Designing a nanobody against a DUF6673 family protein

The target is a DUF6673 family protein from Paraclostridium bifermentans, possibly a single domain of it: MIKINGVELEFDAYDADQIEKIEKVSKKIDEIDIPEGSSWSQIIRLRCEGIFNFFDTVFGEGTAYKVFEGKANLTKCNLILADFLDQAGEEIKKTNEEMDKRFNKFSPNRAQRRAKK

The starting binder is a nanobody, numbered sequentially rather than by an antibody scheme: QVQLQESGGGLVQPGGSLRLSCAASGFISVARAMGWFRQAPGKEREFVAASSWTGGNTNYADSVKGRFTISTDNAKNTVYLQMNSLNSGDTAVYYCAAFSALRQYLGFNEESDYWGQGTQVTVSS

In silico complex, binder last:
């Protein structure tokens, strides 16, 4: 569970479908089409809507409204998304460390894994 | 589109230090992490270091832990790699990359959305 702006979100570091969604939607945030000639307020809204779509896609329709209450403040939206990604990364690190402890003698060599890729 | 430009490479003696910089042109969102890969002659490209957008989460290859430090300046869309205690095994072309934020925690592959052109680091006695 990750808590963001008072909202609890289910995150599972080993849920392949959830991780795949997060990675795909994260790339789409950079790819938001900003029409030439857009005003600053239009740019802010488009960028925030990309962040809203991230949460709705990953956690389900209506999630972004719970987190952001429809407020298109780009600084706050960016900080909240960054906070989620940092917490998710920490959960992945903790889960990997616990698995290494439990299966230490059966763990593949990390250098060999990186070299094989 | 986004382009990454590395700088700071060069020739250095064993035990010496270098600081690499990578500046991004264009928009990079908070959903990205930035990092460094390297490729020595005749070898496959390997991961070196990565940092989250906030700088709060970093990862390093085992071979560089304790010697290299990654840092970010998000206001400038720039990532730095401080390389200390260099040895001949660090000789390589170093590439800057930007990729989805969670890749740095999930086990790296060389697939990245944006790559720089590379900067040569040579450690020679």
């Amino acid at each position: 569970m990750i808590k963001i702006n008072g909202v609890e979100l289910e995150f599972d570091a080993y849920d392949a479908d959830q991780i795949e969604k997060i990675e795909k939607v994260s790339k789409k945030i950079d790819e938001i089409d900003i029409p030439e000639g857009s005003s600053w307020s239009q740019i802010i809204r488009l960028r925030c809507e990309g962040i809203f779509n991230f949460f709705d896609t990953v956690f389900g329709e209506g999630t972004a409204y719970k987190v952001f209450e429809g407020k298109a403040n780009l600084t706050k939206c960016n900080l909240i998304l960054a906070d989620f990604l940092d917490q998710a990364g920490e959960e992945i690190k903790k889960t990997n460390e616990e698995m290494d402890k439990r299966f230490n003698k059966f763990s593949p060599n990390r250098a060999q894994r990186r070299a094989k890729k | 589109q986004v382009q990454l430009q590395e700088s700071g490479g060069g020739l250095v003696q064993p035990g010496g230090s270098l600081r690499l910089s990578c500046a991004a042109s264009g928009f990079i969102s908070v959903a990205r992490a930035m990092g460094w890969f390297r490729q020595a002659p005749g070898k496959e490209r390997e991961f070196v270091a990565a940092s989250s957008w906030t700088g709060g989460n970093t990862n390093y290859a085992d071979s560089v832990k304790g010697r290299f430090t990654i840092s970010t300046d998000n206001a400038k869309n720039t990532v730095y790699l401080q390389m200390n205690s260099l040895n001949s095994g660090d000789t390589a072309v170093y590439y800057c990359a930007a990729f989805s934020a969670l890749r740095q925690y999930l086990g790296f592959n060389e697939e990245s959305d944006y790559w720089g052109q590379g900067t040569q680091v040579t450690v020679s006695s």

The site is mostly helical, with nonpolar target residues such as Ile22, Leu85, Ala88 and Ile92, and charged ones such as Lys27, Asp30 and Asp86. Every structure and outcome here is computed, not measured. Each step mutates the baseline, the best binder so far, and is compared with it.

In the binder, Arg32 in CDR1 forms a salt bridge with target Asp30, and Asp113 in CDR3 forms one with target Lys27. Does mutating arginine 32 to asparagine and aspartate 113 to alanine do anything to predicted binding? Yes, it weakens it. No reliable pose emerges. Removing the charge pairs probably costs the binder its anchoring, though the mutations cannot be judged separately.

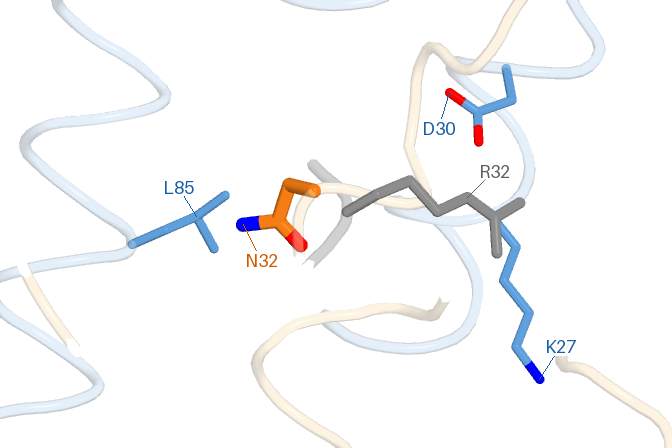
Arginine 32 to asparagine, laid onto the earlier pose near Lys27 and Asp30, with the old side chain gray, the new one orange and target residues blue. The close-ups each come from a single predicted structure, whose polar contacts are dashed; a bond that most other predictions lack is treated as absent in the text.

In CDR3, Arg103 sits near the like-charged target Lys27, while Ser112 has no lasting contact. Is predicted binding weaker or stronger with arginine 103 to glutamate and serine 112 to aspartate? Stronger, and this becomes the baseline. Glu103 forms a salt bridge with Lys27, and Asp112 rests against that lysine, though near the target's acidic Glu31. Turning repulsion into attraction plausibly helps, but the credit belongs to the pair.

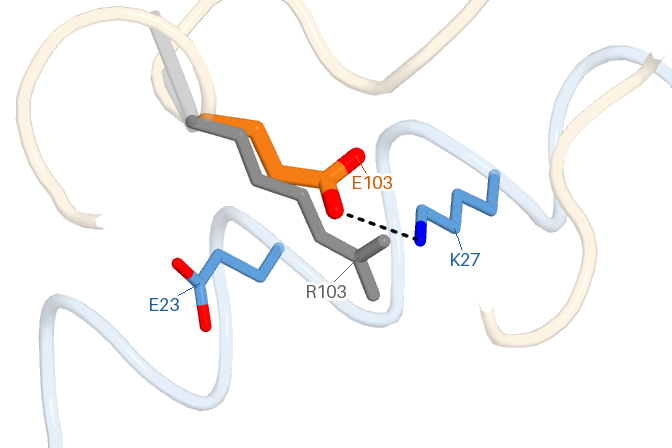
Arginine 103 to glutamate, with target Glu23 and Lys27.

Binder Arg32 now also hydrogen-bonds to the target's Lys27 backbone, and Ala101 in CDR3 touches target Leu85. Could you say whether arginine 32 to glutamate with alanine 101 to tryptophan is favorable? No, it is predicted to be strongly unfavorable. Glu32 puts negative charge beside target Asp30, Trp101 spreads across Leu85, Ala88 and Ile92, and the pose shifts. Repulsion, crowding or both could be responsible.

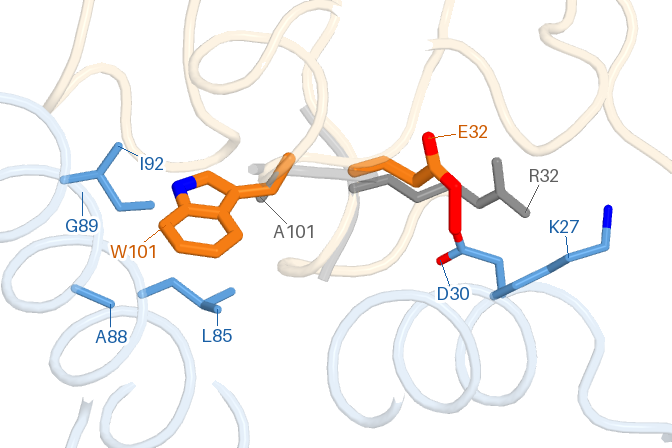
Arginine 32 to glutamate and alanine 101 to tryptophan, with target Asp30, Leu85, Ala88 and Ile92.

Leu102 in CDR3 nestles among target Ile22, Leu85, Ala88 and Ile92. Does leucine 102 to alanine affect predicted binding at all? Yes, it weakens it greatly. The binder cannot be placed with confidence, probably because a methyl group is too small to fill this hydrophobic patch.

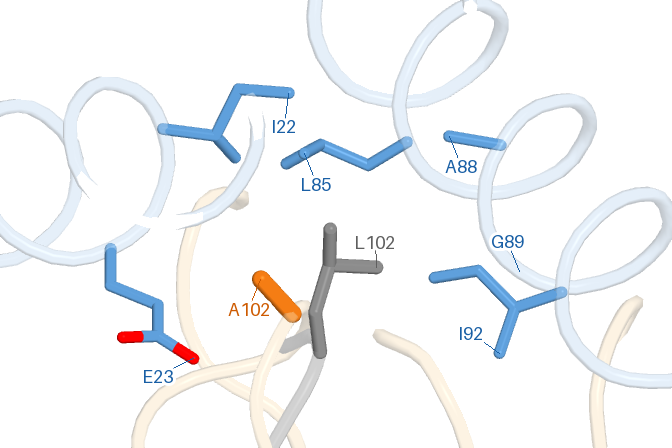
Leucine 102 to alanine, with target Ile22, Leu85, Ala88 and Ile92.

Binder Arg32 engages target Lys27 and Asp30, and Leu102 fills the hydrophobic patch. Weaker or stronger: the binder with arginine 32 to lysine and leucine 102 to phenylalanine? Weaker, in the prediction. Lys32 keeps the Asp30 salt bridge but loses Lys27, while Phe102 touches the same residues as leucine. Either arginine's extra hydrogen bonding or leucine's shape may be missed.

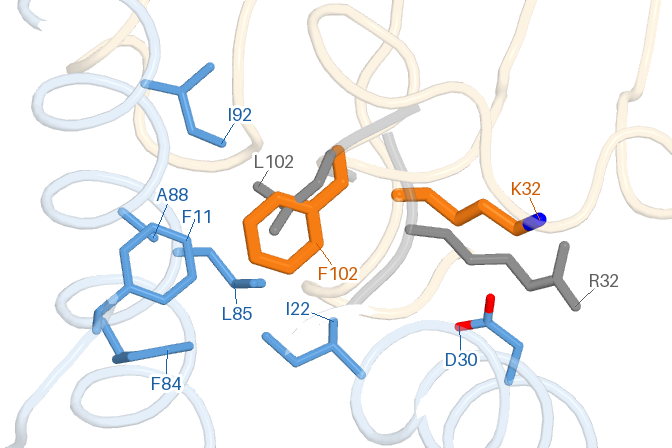
Leucine 102 to phenylalanine and arginine 32 to lysine, with target Ile22, Asp30, Leu85 and Ile92.

Ser100 in CDR3 lies against target Lys27. Is serine 100 to tryptophan a favorable change? It is predicted to be neutral, so the baseline stays. The ring reaches target Ile22, Glu23, Ser26 and Lys27 and hydrogen-bonds to Ser26, but binder Arg32 loses its hold on Lys27. The gains and losses may cancel.

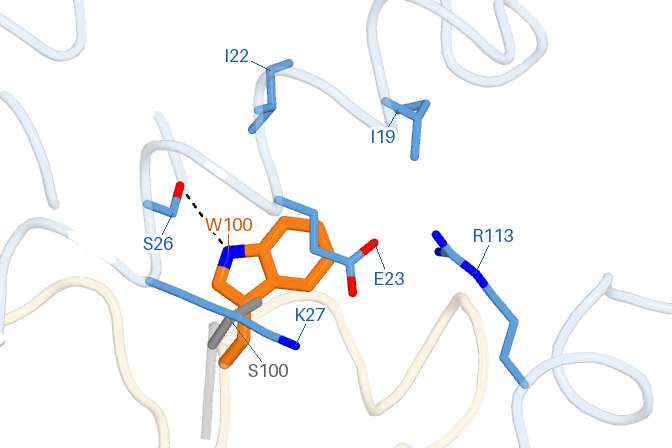
Serine 100 to tryptophan, with target Ile22, Glu23, Ser26 and Lys27.

Phe27 in CDR1 leans on target Asp30 and Arg47. Does phenylalanine 27 to leucine change predicted binding? Yes, it weakens it. Leucine only grazes Arg47, and neighboring CDR1 contacts fall away. A flat aromatic ring probably covers the arginine better and steadies the loop.

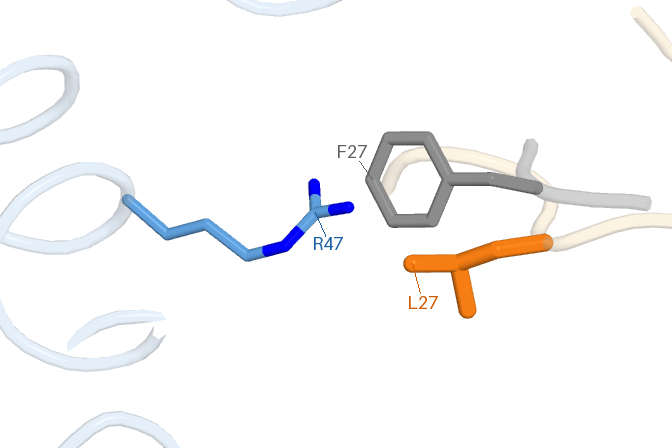
Phenylalanine 27 to leucine beside target Arg47, with the old binder laid onto the new pose.

Binder Arg32 spans target Asp30 and the Lys27 backbone. Is the binder weaker or stronger with arginine 32 to histidine alone? It is predicted to be weaker. Histidine hydrogen-bonds to Asp30 but gives up the salt bridge and Lys27, as might be expected of a shorter, mostly uncharged side chain.

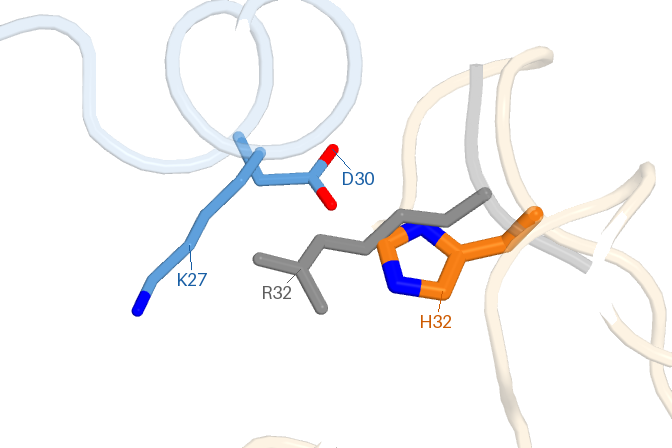
Arginine 32 to histidine, with target Lys27 and Asp30.

Ser29 in CDR1 touches target Ile29 and hydrogen-bonds to Asp30, while Asn59 in CDR2 has no regular partner. Would serine 29 to asparagine with asparagine 59 to serine be favorable? No, the prediction is unfavorable. Asn29 bonds to the target's Ser26 backbone but loses the side-chain bond to Asp30, and binder Phe27 and Arg32 lose contacts too. CDR1 may be disturbed, although Ser59, still out of contact, could contribute.

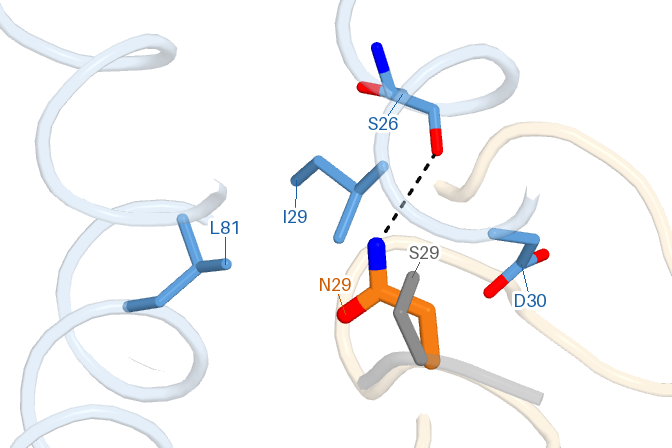
Serine 29 to asparagine, with target Ser26, Ile29 and Asp30.

Binder Leu102 covers target Ile22, Leu85, Ala88 and Ile92. Does leucine 102 to threonine do anything to predicted binding? Yes, it weakens it sharply. Of those partners, only Ile22 remains. Like alanine, threonine seems too short, and it also brings a hydroxyl to a greasy surface.

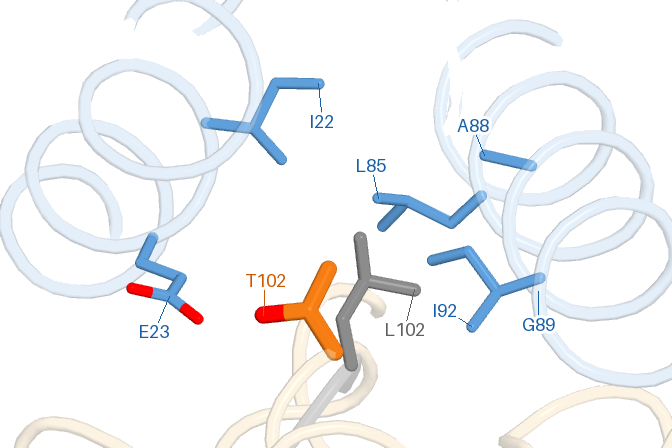
Leucine 102 to threonine, with target Ile22, Leu85, Ala88 and Ile92.

Binder Ser100 rests on target Lys27. Weaker or stronger: the binder with serine 100 to glycine? Stronger, by prediction, and the mutation joins the baseline. Glycine scarcely meets Lys27, so the contacts do not explain the gain. Extra backbone freedom may help CDR3 settle.

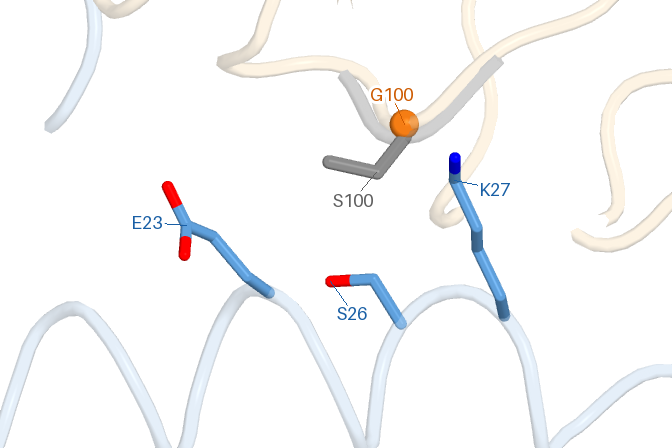
Serine 100 to glycine, with target Glu23, Ser26 and Lys27.

Ser52 in CDR2 just brushes target Asp86, and Leu106 in CDR3 lies on target Ile19 and Ile92. Could you say whether serine 52 to arginine with leucine 106 to tyrosine helps? The predicted effect is neutral, and neither is kept. Arg52 forms a salt bridge with Asp86, and Tyr106 keeps the packing while bonding to the target's Ala13 backbone. However, binder Thr54 and Tyr114 lose hydrogen bonds to Asp86 and Asp30 respectively, perhaps offsetting the gains.

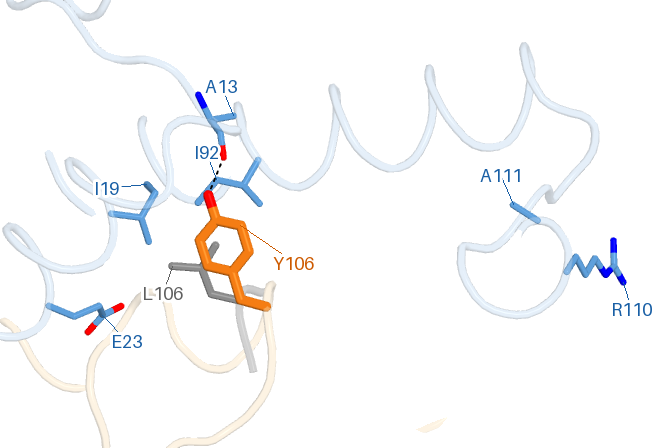
Leucine 106 to tyrosine, with target Ala13, Ile19 and Ile92.

Tyr105 in CDR3 lies along target Gly89, Ile92 and Lys93. Does tyrosine 105 to lysine matter to predicted binding? Yes, it weakens it. Lysine keeps Ile92 and makes a backbone hydrogen bond to target Asn96, but leaves Gly89 and Lys93. A thin, positive chain probably suits this lysine-bearing helix less than a broad ring does.

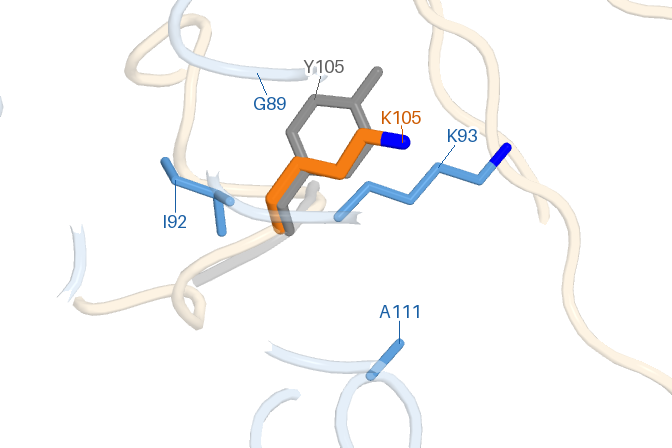
Tyrosine 105 to lysine, with target Gly89, Ile92 and Lys93.

Gly107 in CDR3 makes only faint contact with target Arg110. Is predicted binding weaker or stronger with glycine 107 to histidine? Weaker. Histidine settles against Arg110, but binder Tyr114 loses its hydrogen bond to target Asp30. The loop may need glycine's flexibility more than the added contact.

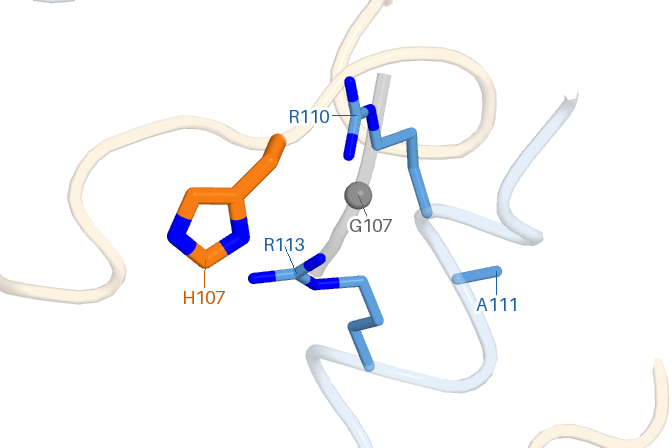
Glycine 107 to histidine, with target Arg110, Ala111 and Arg113.

Tyr114 in CDR3 touches and hydrogen-bonds to target Asp30. Is tyrosine 114 to proline favorable? No, it is predicted to be unfavorable. Proline finds no stable partner, and binder Glu111 loses its backbone bond to target Lys27. Both the missing tyrosine and a stiffer backbone could contribute.

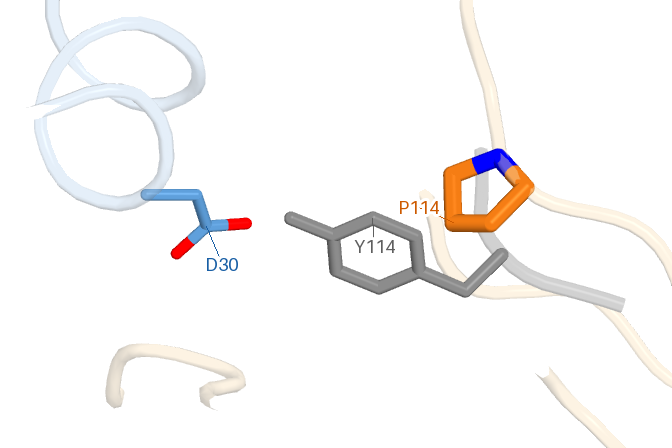
Tyrosine 114 to proline, with target Asp30.

Binder Arg32 lies against target Lys27 and pairs with Asp30. Does arginine 32 to tyrosine alter predicted binding at all? Yes, it weakens it. Tyrosine hardly reaches either residue, and nearby CDR1 packing is lost. As with histidine, a ring seems a poor substitute for a long, charged chain.

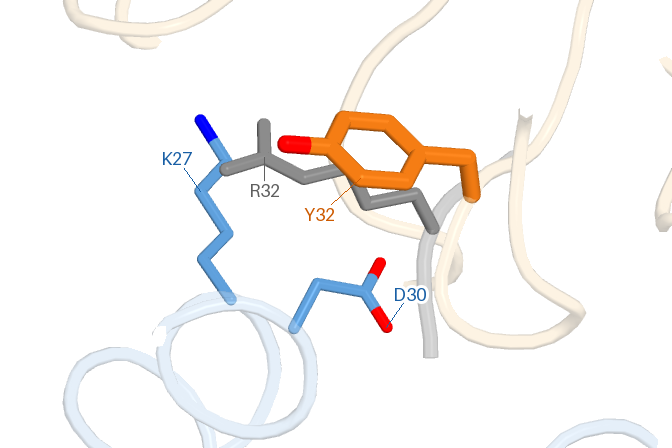
Arginine 32 to tyrosine, with target Lys27 and Asp30.

Ala31 in CDR1 sits against target Ser26. Weaker or stronger: the binder with alanine 31 to proline? Much weaker, in the prediction. Proline touches target Leu81 instead, and binder Phe27, Asn109 and Tyr114 lose contacts around target Lys27 and Asp30. Its rigid ring probably distorts the loop and unseats the binder there.

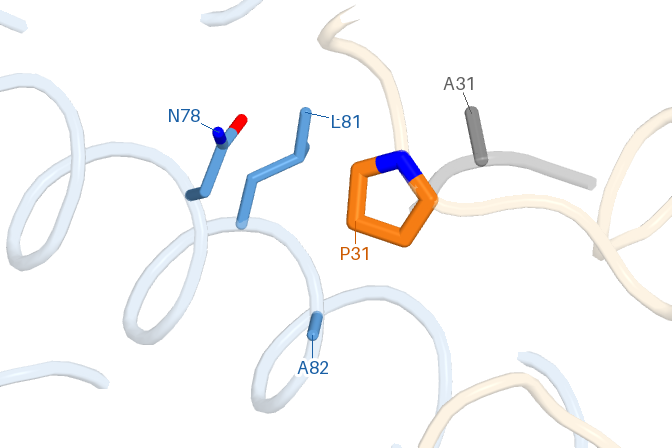
Alanine 31 to proline near target Asn78, Leu81 and Ala82, with the old binder laid onto the new pose.

Gly56 in CDR2 has no consistent contact with the target. Could you say whether glycine 56 to arginine is favorable? Yes, it is predicted to be favorable, and it is kept. Arginine forms salt bridges with target Asp83 and Glu90 and lies over Asp86. A long, positive side chain appears well matched to this acidic helix face.

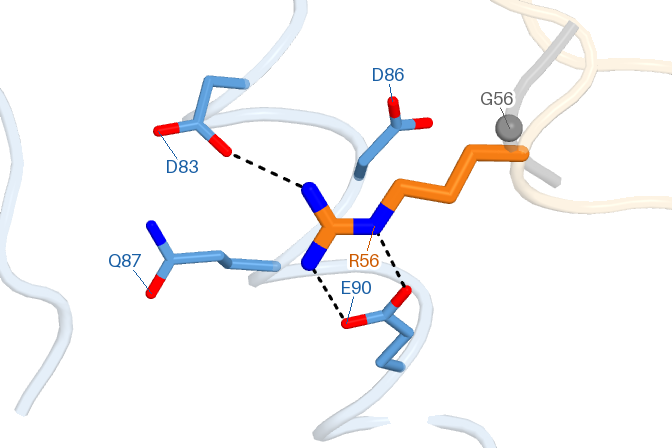
Glycine 56 to arginine, with target Asp83, Asp86 and Glu90.

The best design carries glycine 56 to arginine, serine 100 to glycine, arginine 103 to glutamate and serine 112 to aspartate. It has a confidently modelled interface and is predicted to bind far better than the starting binder.

Its sequence is: QVQLQESGGGLVQPGGSLRLSCAASGFISVARAMGWFRQAPGKEREFVAASSWTGRNTNYADSVKGRFTISTDNAKNTVYLQMNSLNSGDTAVYYCAAFGALEQYLGFNEEDDYWGQGTQVTVSS

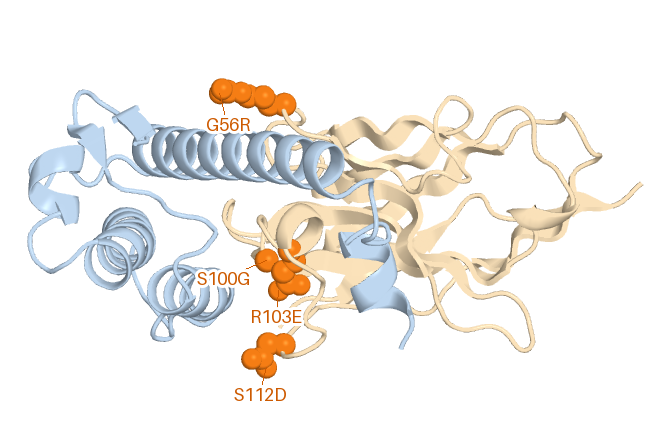
The final complex, with the target pale blue, the binder pale orange and side chains that differ from the start as orange spheres.

What does this target want from a binder? The predictions favor a substantial hydrophobic side chain at binder position 102, with leucine filling the patch of target Ile22, Leu85, Ala88 and Ile92. They also favor matched charges: binder Arg32 at target Asp30, binder Arg56 at target Asp83 and Glu90, and acidic CDR3 residues around target Lys27, although Glu103 and Asp112 are tested only together. Aromatic rings are preferred at binder positions 27, 105 and 114, and small residues at 31, 100 and 107.

The predictions argue against shrinking binder Leu102, replacing Arg32, or putting proline at 31 or 114. Added contacts are no guarantee of better predicted binding, especially when they come at the expense of the network around target Lys27 and Asp30.